The target is a DUF2867 domain-containing protein from Hyphomicrobiales, with the sequence: MSVYEVEPDWPHWALPDADWADCFEVIVAAPAGGESLLTADLVARQAFGRLPFWFHGLLKLRNILVWPLGLKGDAADVPAEVERMGIFPVVHKQPREVVLGFDDRHLNFRIVVTAEPDDDGATRVRMMTLVQRNNAFGRAYLAVITPFHKLIVRTSLLRVG

The starting design is a 63-residue minibinder: PSPAEVFELFYSAMSSTASRLQKAMDKVEKEGTEETMEEMDRLEAELIFLMIMAYPYFGRLAQ

Predicted complex (target, then binder):
């Protein structure tokens, strides 16, 4: 099972003004013992659901420590009641498409996870990242972190299946 | 230390962690054991945490 970068299928309704995109694909074979098409919901939970239990504790500690300095994380602006997959707020869920993401003053982003039928009962899984870079700072930050982002997406997709 | 120096320390740690993560991903593809998967998961979580920690200091580089 190999993860490949493919052409993103944009624009997408989730972020019509996106000015940056990438997409990664993996083909997941049919499960042993029966044909079952993976849903996008299950794929997203597999991709993002392996954060260690201590990770959320570290995020809480970080927010407490930076609160007196006024250095809040922008992702923390999303209400706690919003459903999340991993650290990502859920925007939309359908059987073949899950959209995650949030807006930030520098970057608006969406992750679009799709699961489509492929040959022999396999599932074609894609994870597309859409970004709207709201200012020069957002453009510079995305440029700096792009290699790390791509590595994280590839890692997430190796967990699927 | 200045915000730029702090960001540089995090970025250096991010780069080191990313290199280790790439190697761990290669092991998962080659061996595919639970042990190799756990190592990959830990390194990914470390990288994500470092990126989150570094972000505010990147914002201060323009100040």
């Amino acid at each position: 099972m190999s993860v490949y970068e493919v052409e993103p299928d944009w624009p997408h309704w989730a972020l019509p003004d996106a000015d940056w995109a990438d997409c990664f694909e993996v083909i997941v074979a049919a499960p042993a013992g029966g044909e079952s098409l993976l849903t996008a919901d299950l794929v997203a939970r597999q991709a993002f659901g392996r954060l260690p239990f201590w990770f959320h504790g570290l995020l809480k500690l970080r927010n407490i420590l930076v609160w007196p300095l006024g250095l809040k994380g922008d992702a923390a602006d999303v209400p706690a009641e919003v459903e999340r997959m991993g650290i990502f707020p859920v925007v939309h869920k359908q059987p073949r498409e899950v959209v995650l993401g949030f807006d930030d003053r520098h970057l608006n982003f969406r992750i679009v996870v799709t699961a489509e039928p492929d040959d022999d009962g396999a599932t074609r899984v894609r994870m597309m990242t859409l970004v709207q870079r709201n200012n020069a700072f957002g453009r510079a930050y995305l440029a700096v972190i792009t290699p790390f982002h791509k590595l994280i997406v590839r890692t997430s997709l190796l967990r699927v299946g | 230390p200045s915000p730029a120096e702090v960001f540089e320390l995090f970025y250096s740690a991010m780069s080191s962690t990313a290199s280790r993560l790439q190697k761990a991903m290669d092991k998962v593809e080659k061996e595919g054991t639970e042990e190799t998967m756990e190592e990959m998961d830990r390194l990914e979580a470390e990288l994500i945490f470092l990126m989150i920690m570094a972000y505010p200091y990147f914002g201060r580089l323009a100040q």

The site is largely helical. Target F55, F148 and I152 form a nonpolar centre, bordered by arginines including R50, R62 and R159. The binder's second helix spans this surface, while its first lies along target V144 to L158. All structures and changes in binding described here are computed, and none is measured.

## Mutant 1

M14A and L21T shorten binder side chains that rest on target F148 and L151, respectively. In this mutant, predicted recognition of the target is poorer than in the starting design, which remains the running best. Both replacements keep their partners but probably bury less nonpolar surface.

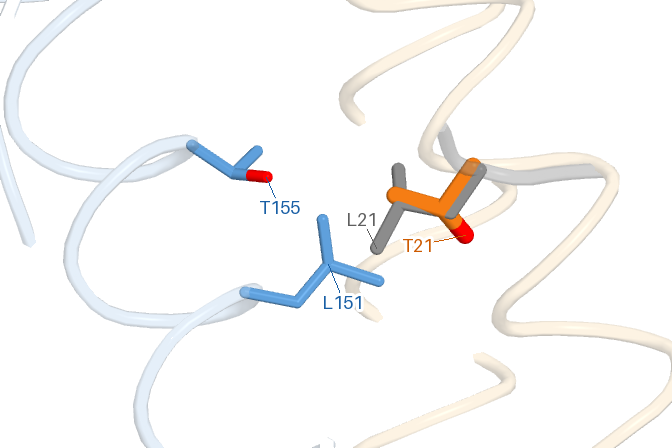
L21T beside target L151 and T155, with the old side chain gray, the new one orange and target residues blue. Throughout, dashed lines are the polar contacts of just the one model drawn; the text follows the consensus of the predictions, so the two can differ.

## Mutant 2

Q22E alters a hydrogen-bond partner of target R154, A45D a contact with target P52 and F55, and I52V a contact with target L59 and R62. Introducing them leaves predicted affinity about the same, and they are not kept. Binder E22 and D45 form salt bridges with target R154 and R50, while V52 meets target F55, L58 and R62. Packing lost elsewhere may offset these gains.

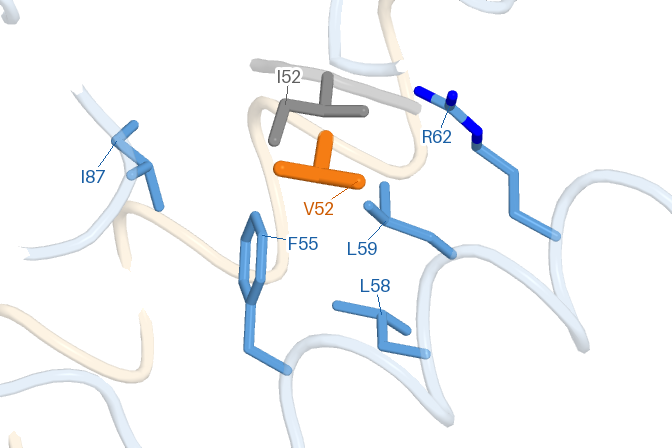
I52V among target F55, L58, L59 and R62.

## Mutant 3

S15D and R60E place acids where the binder grazes target F148 and leans on target L71. The mutant is modelled as roughly equivalent to the running best and is set aside. Both acids only brush those partners, suggesting that these positions contribute little.

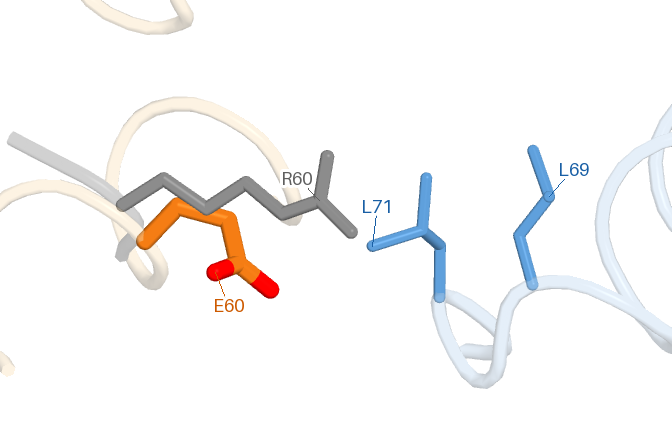
R60E near target L69 and L71.

## Mutant 4

Binder Y11 covers target V144 and F148, E44 pairs with target R159, and R60 touches target L71. If the binder undergoes Y11K, E44K and R60Q, its complex is expected to form about as readily, so the running best stands. Binder K11 and Q60 make no lasting contact, but K44 hydrogen-bonds to target S156 and the A47 backbone, perhaps compensating for the lost salt bridge.

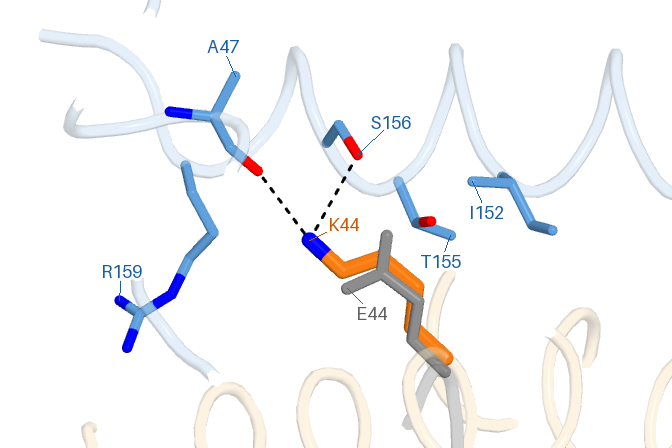
E44K with target A47, I152, S156 and R159.

## Mutant 5

A18S and I52Q add polarity where the binder meets target F148 and target L59 and R62, respectively. Predicted recognition about equals that of the running best, and neither mutation is retained. Binder S18 still touches target F148, and Q52 target L59, which may explain the tolerance.

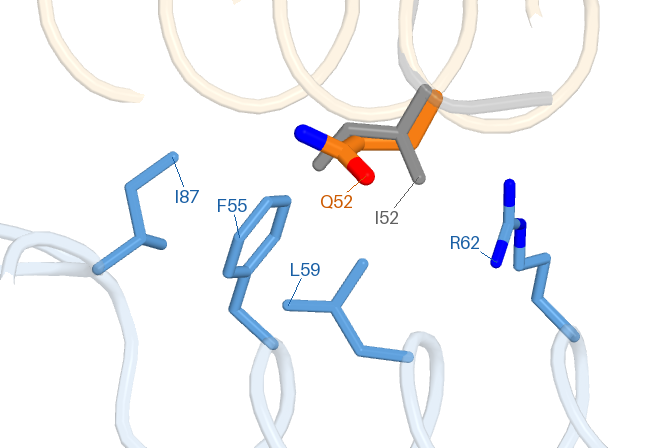
I52Q beside target F55, L59 and R62.

## Mutant 6

E29Y changes a contact with target L158, while F49M and I52K replace residues that together cover target F55, L58, L59 and R62. Introducing them sharply lowers predicted affinity, and they are dropped. The mutant cannot be placed reliably on the target, so its contacts are unknown. Losing an aromatic ring and putting lysine near target R62 are both plausible costs.

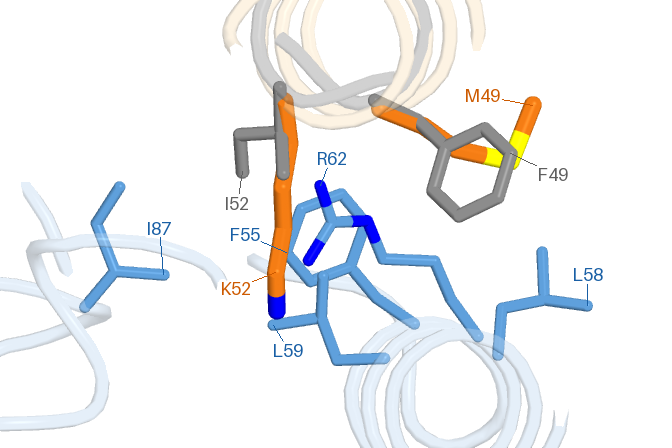
I52K and F49M, overlaid on the earlier design's pose, near target F55, L58, L59 and R62.

## Mutant 7

Q22E and M25S alter residues lying against target L151 and R154, and G59W adds a side chain where glycine skims target F137. The mutant is modelled as an improved binder and becomes the running best. Binder W59 lies against target L71, H106 and F137. Binder E22 and S25 make little contact, while E29 gains a salt bridge to target R154. Either the added packing or that bridge could account for the gain.

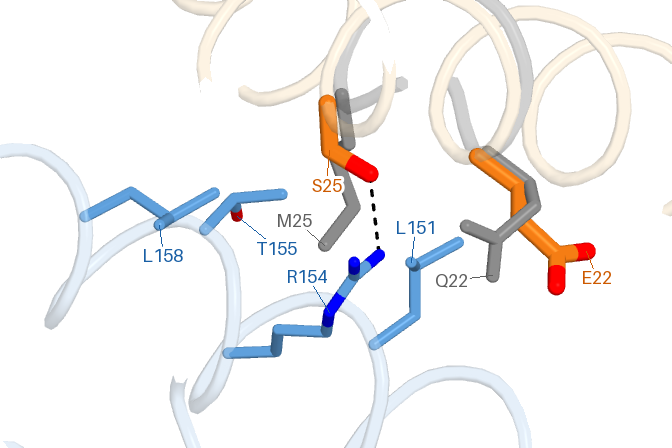
M25S and Q22E facing target L151, R154, T155 and L158.

## Mutant 8

Binder A18 touches target F148, and M53 touches target R62. With A18L and M53V, the complex is predicted to form about as readily, and neither is kept. The leucine also reaches target L151, while the valine nearly leaves R62, so the effects may cancel.

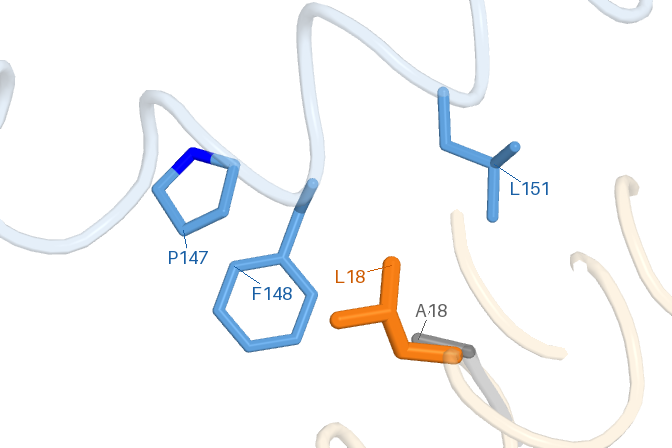
A18L beside target P147, F148 and L151.

## Mutant 9

P56Q and W59S replace two residues resting on target L71, the tryptophan also meeting target H106 and F137. Predicted recognition improves, and both mutations join the running best. Binder Q56 hydrogen-bonds to target R62, and S59 to target R105 and H106, while binder F7 and F49 gain packing. Neutral polar groups may suit this rim, although removing proline could also let the helix settle differently.

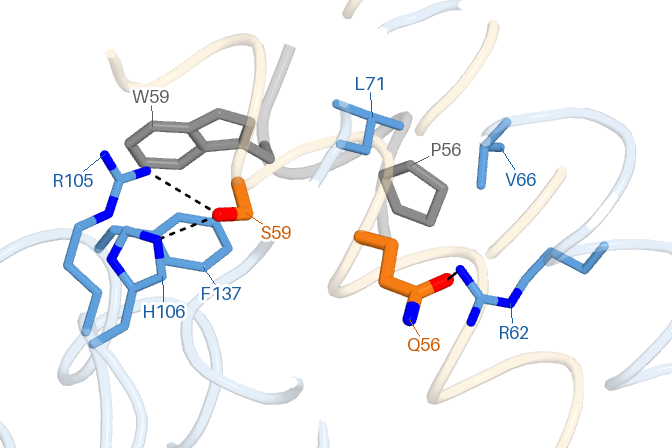
W59S and P56Q among target R62, L71, R105, H106 and F137.

## Mutant 10

E44D shortens an acid contacting target I152, T155 and R159, and A62V enlarges a residue on target F137. Introducing them roughly preserves predicted affinity, leaving the running best unchanged. The valine stays on F137, and the aspartate loses I152 but keeps both polar bonds, so the extra reach of glutamate appears unnecessary.

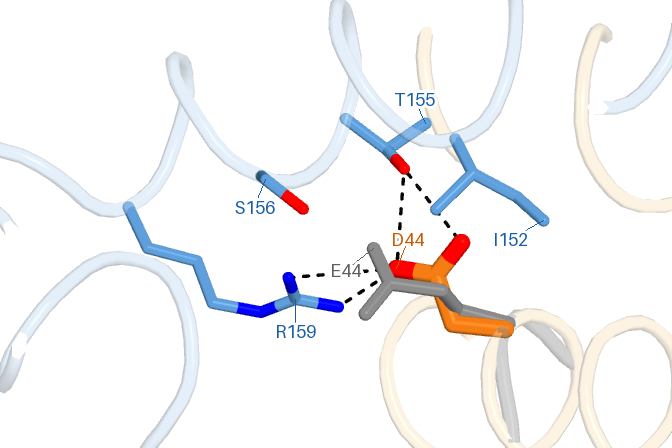
E44D with target I152, T155, S156 and R159.

## Mutant 11

Y11F removes a hydroxyl from the ring on target V144 and F148, and E38D shortens an acid that grazes target R50. The mutant is predicted to bind much like the running best and is not adopted. The ring keeps both contacts. Binder D38 gains a salt bridge to R50, perhaps worth little because binder D41 already pairs with that arginine.

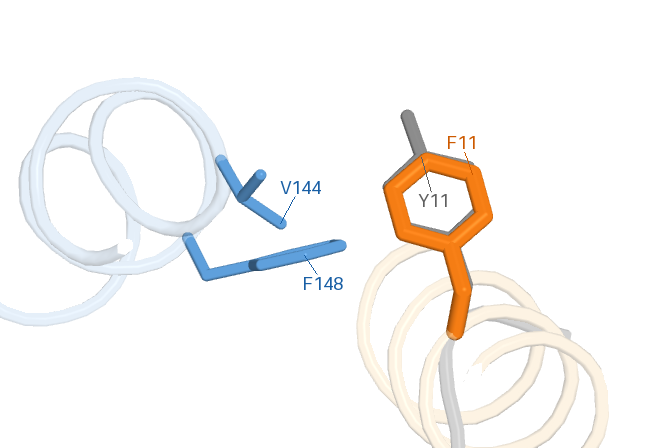
Y11F against target V144 and F148.

## Mutant 12

Binder L21 sits on target L151 and T155, while E38 hardly reaches target R50. If the binder undergoes L21H and E38W, its complex is expected to form less readily, and both are discarded. The histidine keeps both neighbours and hydrogen-bonds to T155, and the tryptophan finds little to touch. Partly burying a polar ring may cost more than the bond returns, though the tryptophan could share responsibility.

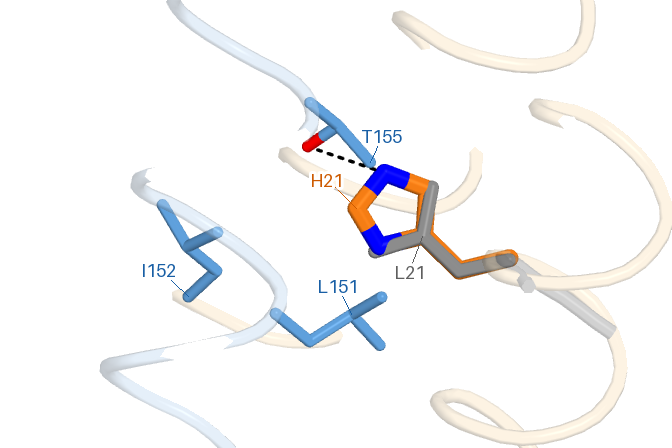
L21H beside target L151, I152 and T155.

## Mutant 13

Y11W and L47F enlarge two residues on target F148, and S59D charges the partner of target R105 and H106. Introducing them greatly lowers predicted affinity, and none is kept. Both rings retain their predecessors' partners and the aspartate forms a salt bridge with R105, so these contacts do not explain the drop. Packing lost at binder F7, E44 and A45 hints that added bulk shifts the helices.

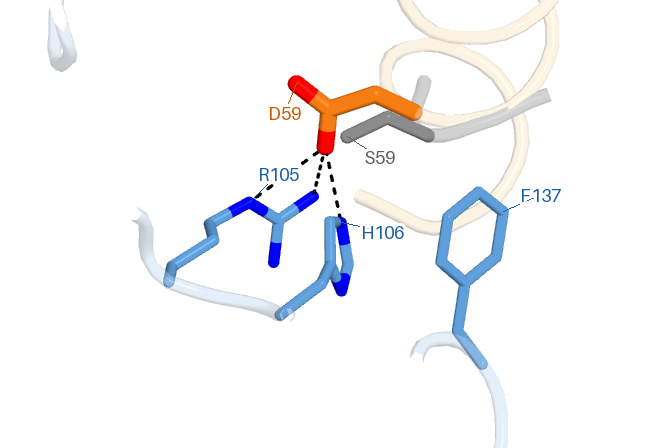
S59D with target R105, H106 and F137.

## Mutant 14

F7Y and M14K alter contacts with target V144 and F148. Y55R replaces a ring that hydrogen-bonds to target D104 amid H106, L107, F137 and Y141. Predicted recognition is poorer, so the running best stands. Binder Y7 nearly loses its partner, K14 stays on target F148, and R55 pairs with target D104 but packs only against Y141. Placing charges on nonpolar surfaces is a likely cost.

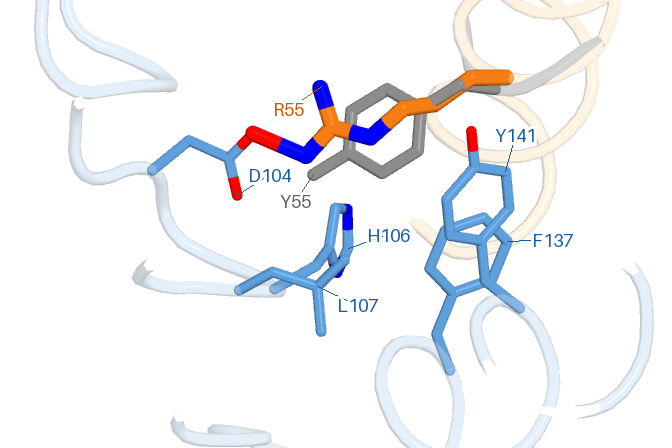
Y55R among target D104, H106, L107, F137 and Y141.

## Mutant 15

S15K lengthens a residue skimming target F148, and Y55L replaces the tyrosine bonded to target D104. The mutant is modelled as about equivalent to the running best and is set aside. Binder K15 reaches target F148, and L55 keeps target F137 and Y141. Nonpolar contact may therefore matter more at binder position 55 than the hydrogen bond.

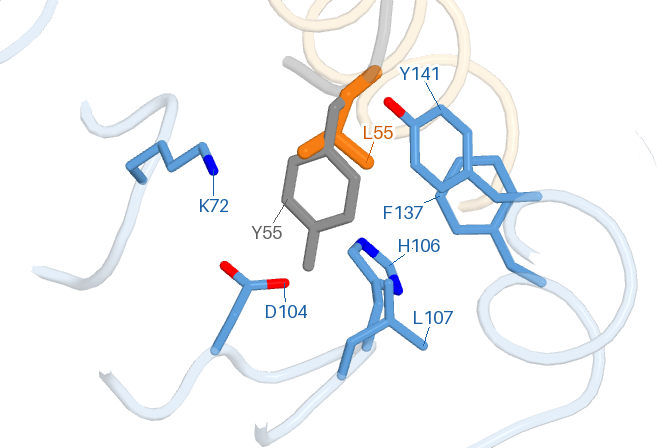
Y55L near target D104, F137 and Y141.

## Mutant 16

Binder E22 brushes target L151, and M37 lies along target R50. With E22L and M37W, the complex is expected to form about as readily, and neither is retained. The leucine settles on L151 and the tryptophan on target L158 and R159, but binder M40 and D41 lose packing, suggesting an even exchange.

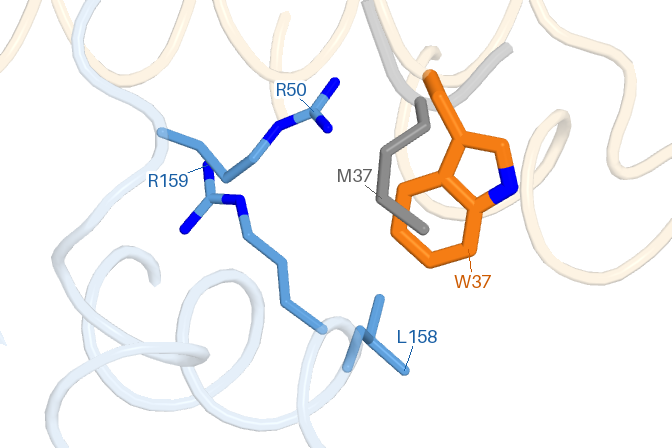
M37W near target R50, L158 and R159.

## Mutant 17

E22V changes the slight contact with target L151, D41S removes salt bridges to target R50 and R159, and S59G strips the side chain beside target R105 and H106. Predicted recognition about matches that of the running best, which stays. Binder V22 packs against target L151, S41 hydrogen-bonds to target R159, and the G59 backbone bonds to target H106. The lost bridges seem replaceable in this combination.

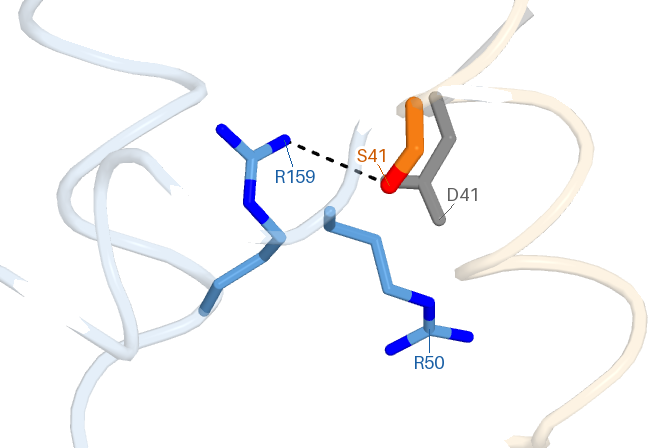
D41S with target R50 and R159.

## Mutant 18

R42Q alters a residue grazing target P52 and W54, and S59K replaces the partner of target R105 and H106. Introducing them leaves predicted affinity essentially unchanged, and neither is kept. Binder Q42 hydrogen-bonds to target W54, and K59 pairs with target D104, apparently trading one set of polar contacts for another.

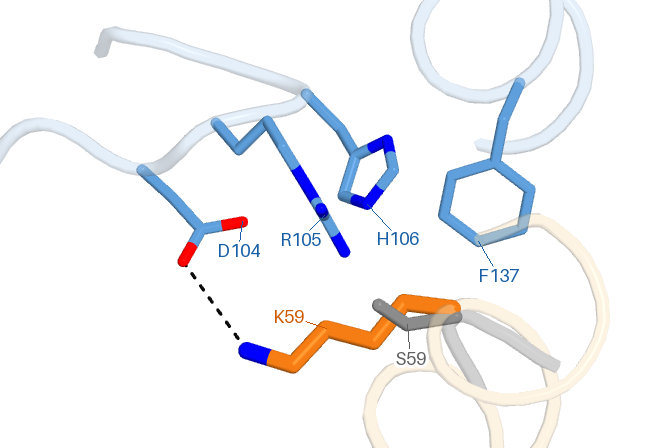
S59K among target D104, R105, H106 and F137.

## The resulting design

The overall best is mutant 9, which carries Q22E, M25S, P56Q and G59S relative to the start. It is predicted to bind far better than the starting design, and its interface is modelled with confidence.

Its sequence is: PSPAEVFELFYSAMSSTASRLEKASDKVEKEGTEETMEEMDRLEAELIFLMIMAYQYFSRLAQ

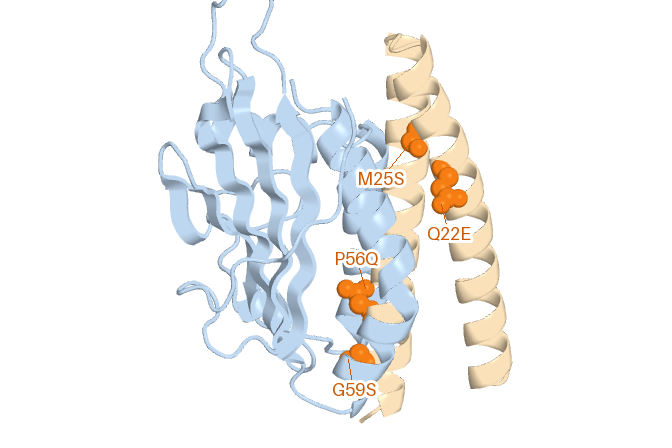
The final complex, with the target pale blue, the binder pale orange and side chains that differ from the start as orange spheres.

The predictions favor a nonpolar core, with binder L47, I48, F49 and M51 covering target F55, L58, L59, F148 and I152. They also favor sizeable hydrophobic side chains at binder positions 14 and 21, and tyrosine or leucine at 55. At the rim, they favor a design with binder Q56 bonded to target R62, while position 59 accepts serine, glycine or lysine. Binder acids 41 and 44 pair with target arginines but tolerate replacement, and extra salt bridges bring no dependable gain.

The predictions disfavor shrinking or adding polarity at binder positions 14 and 21, and arginine at 55. The largest predicted losses accompany bulkier rings at 11 and 47 together with aspartate at 59, and F49M with I52K and E29Y. Because every mutant combines mutations, each preference at a single position remains an inference.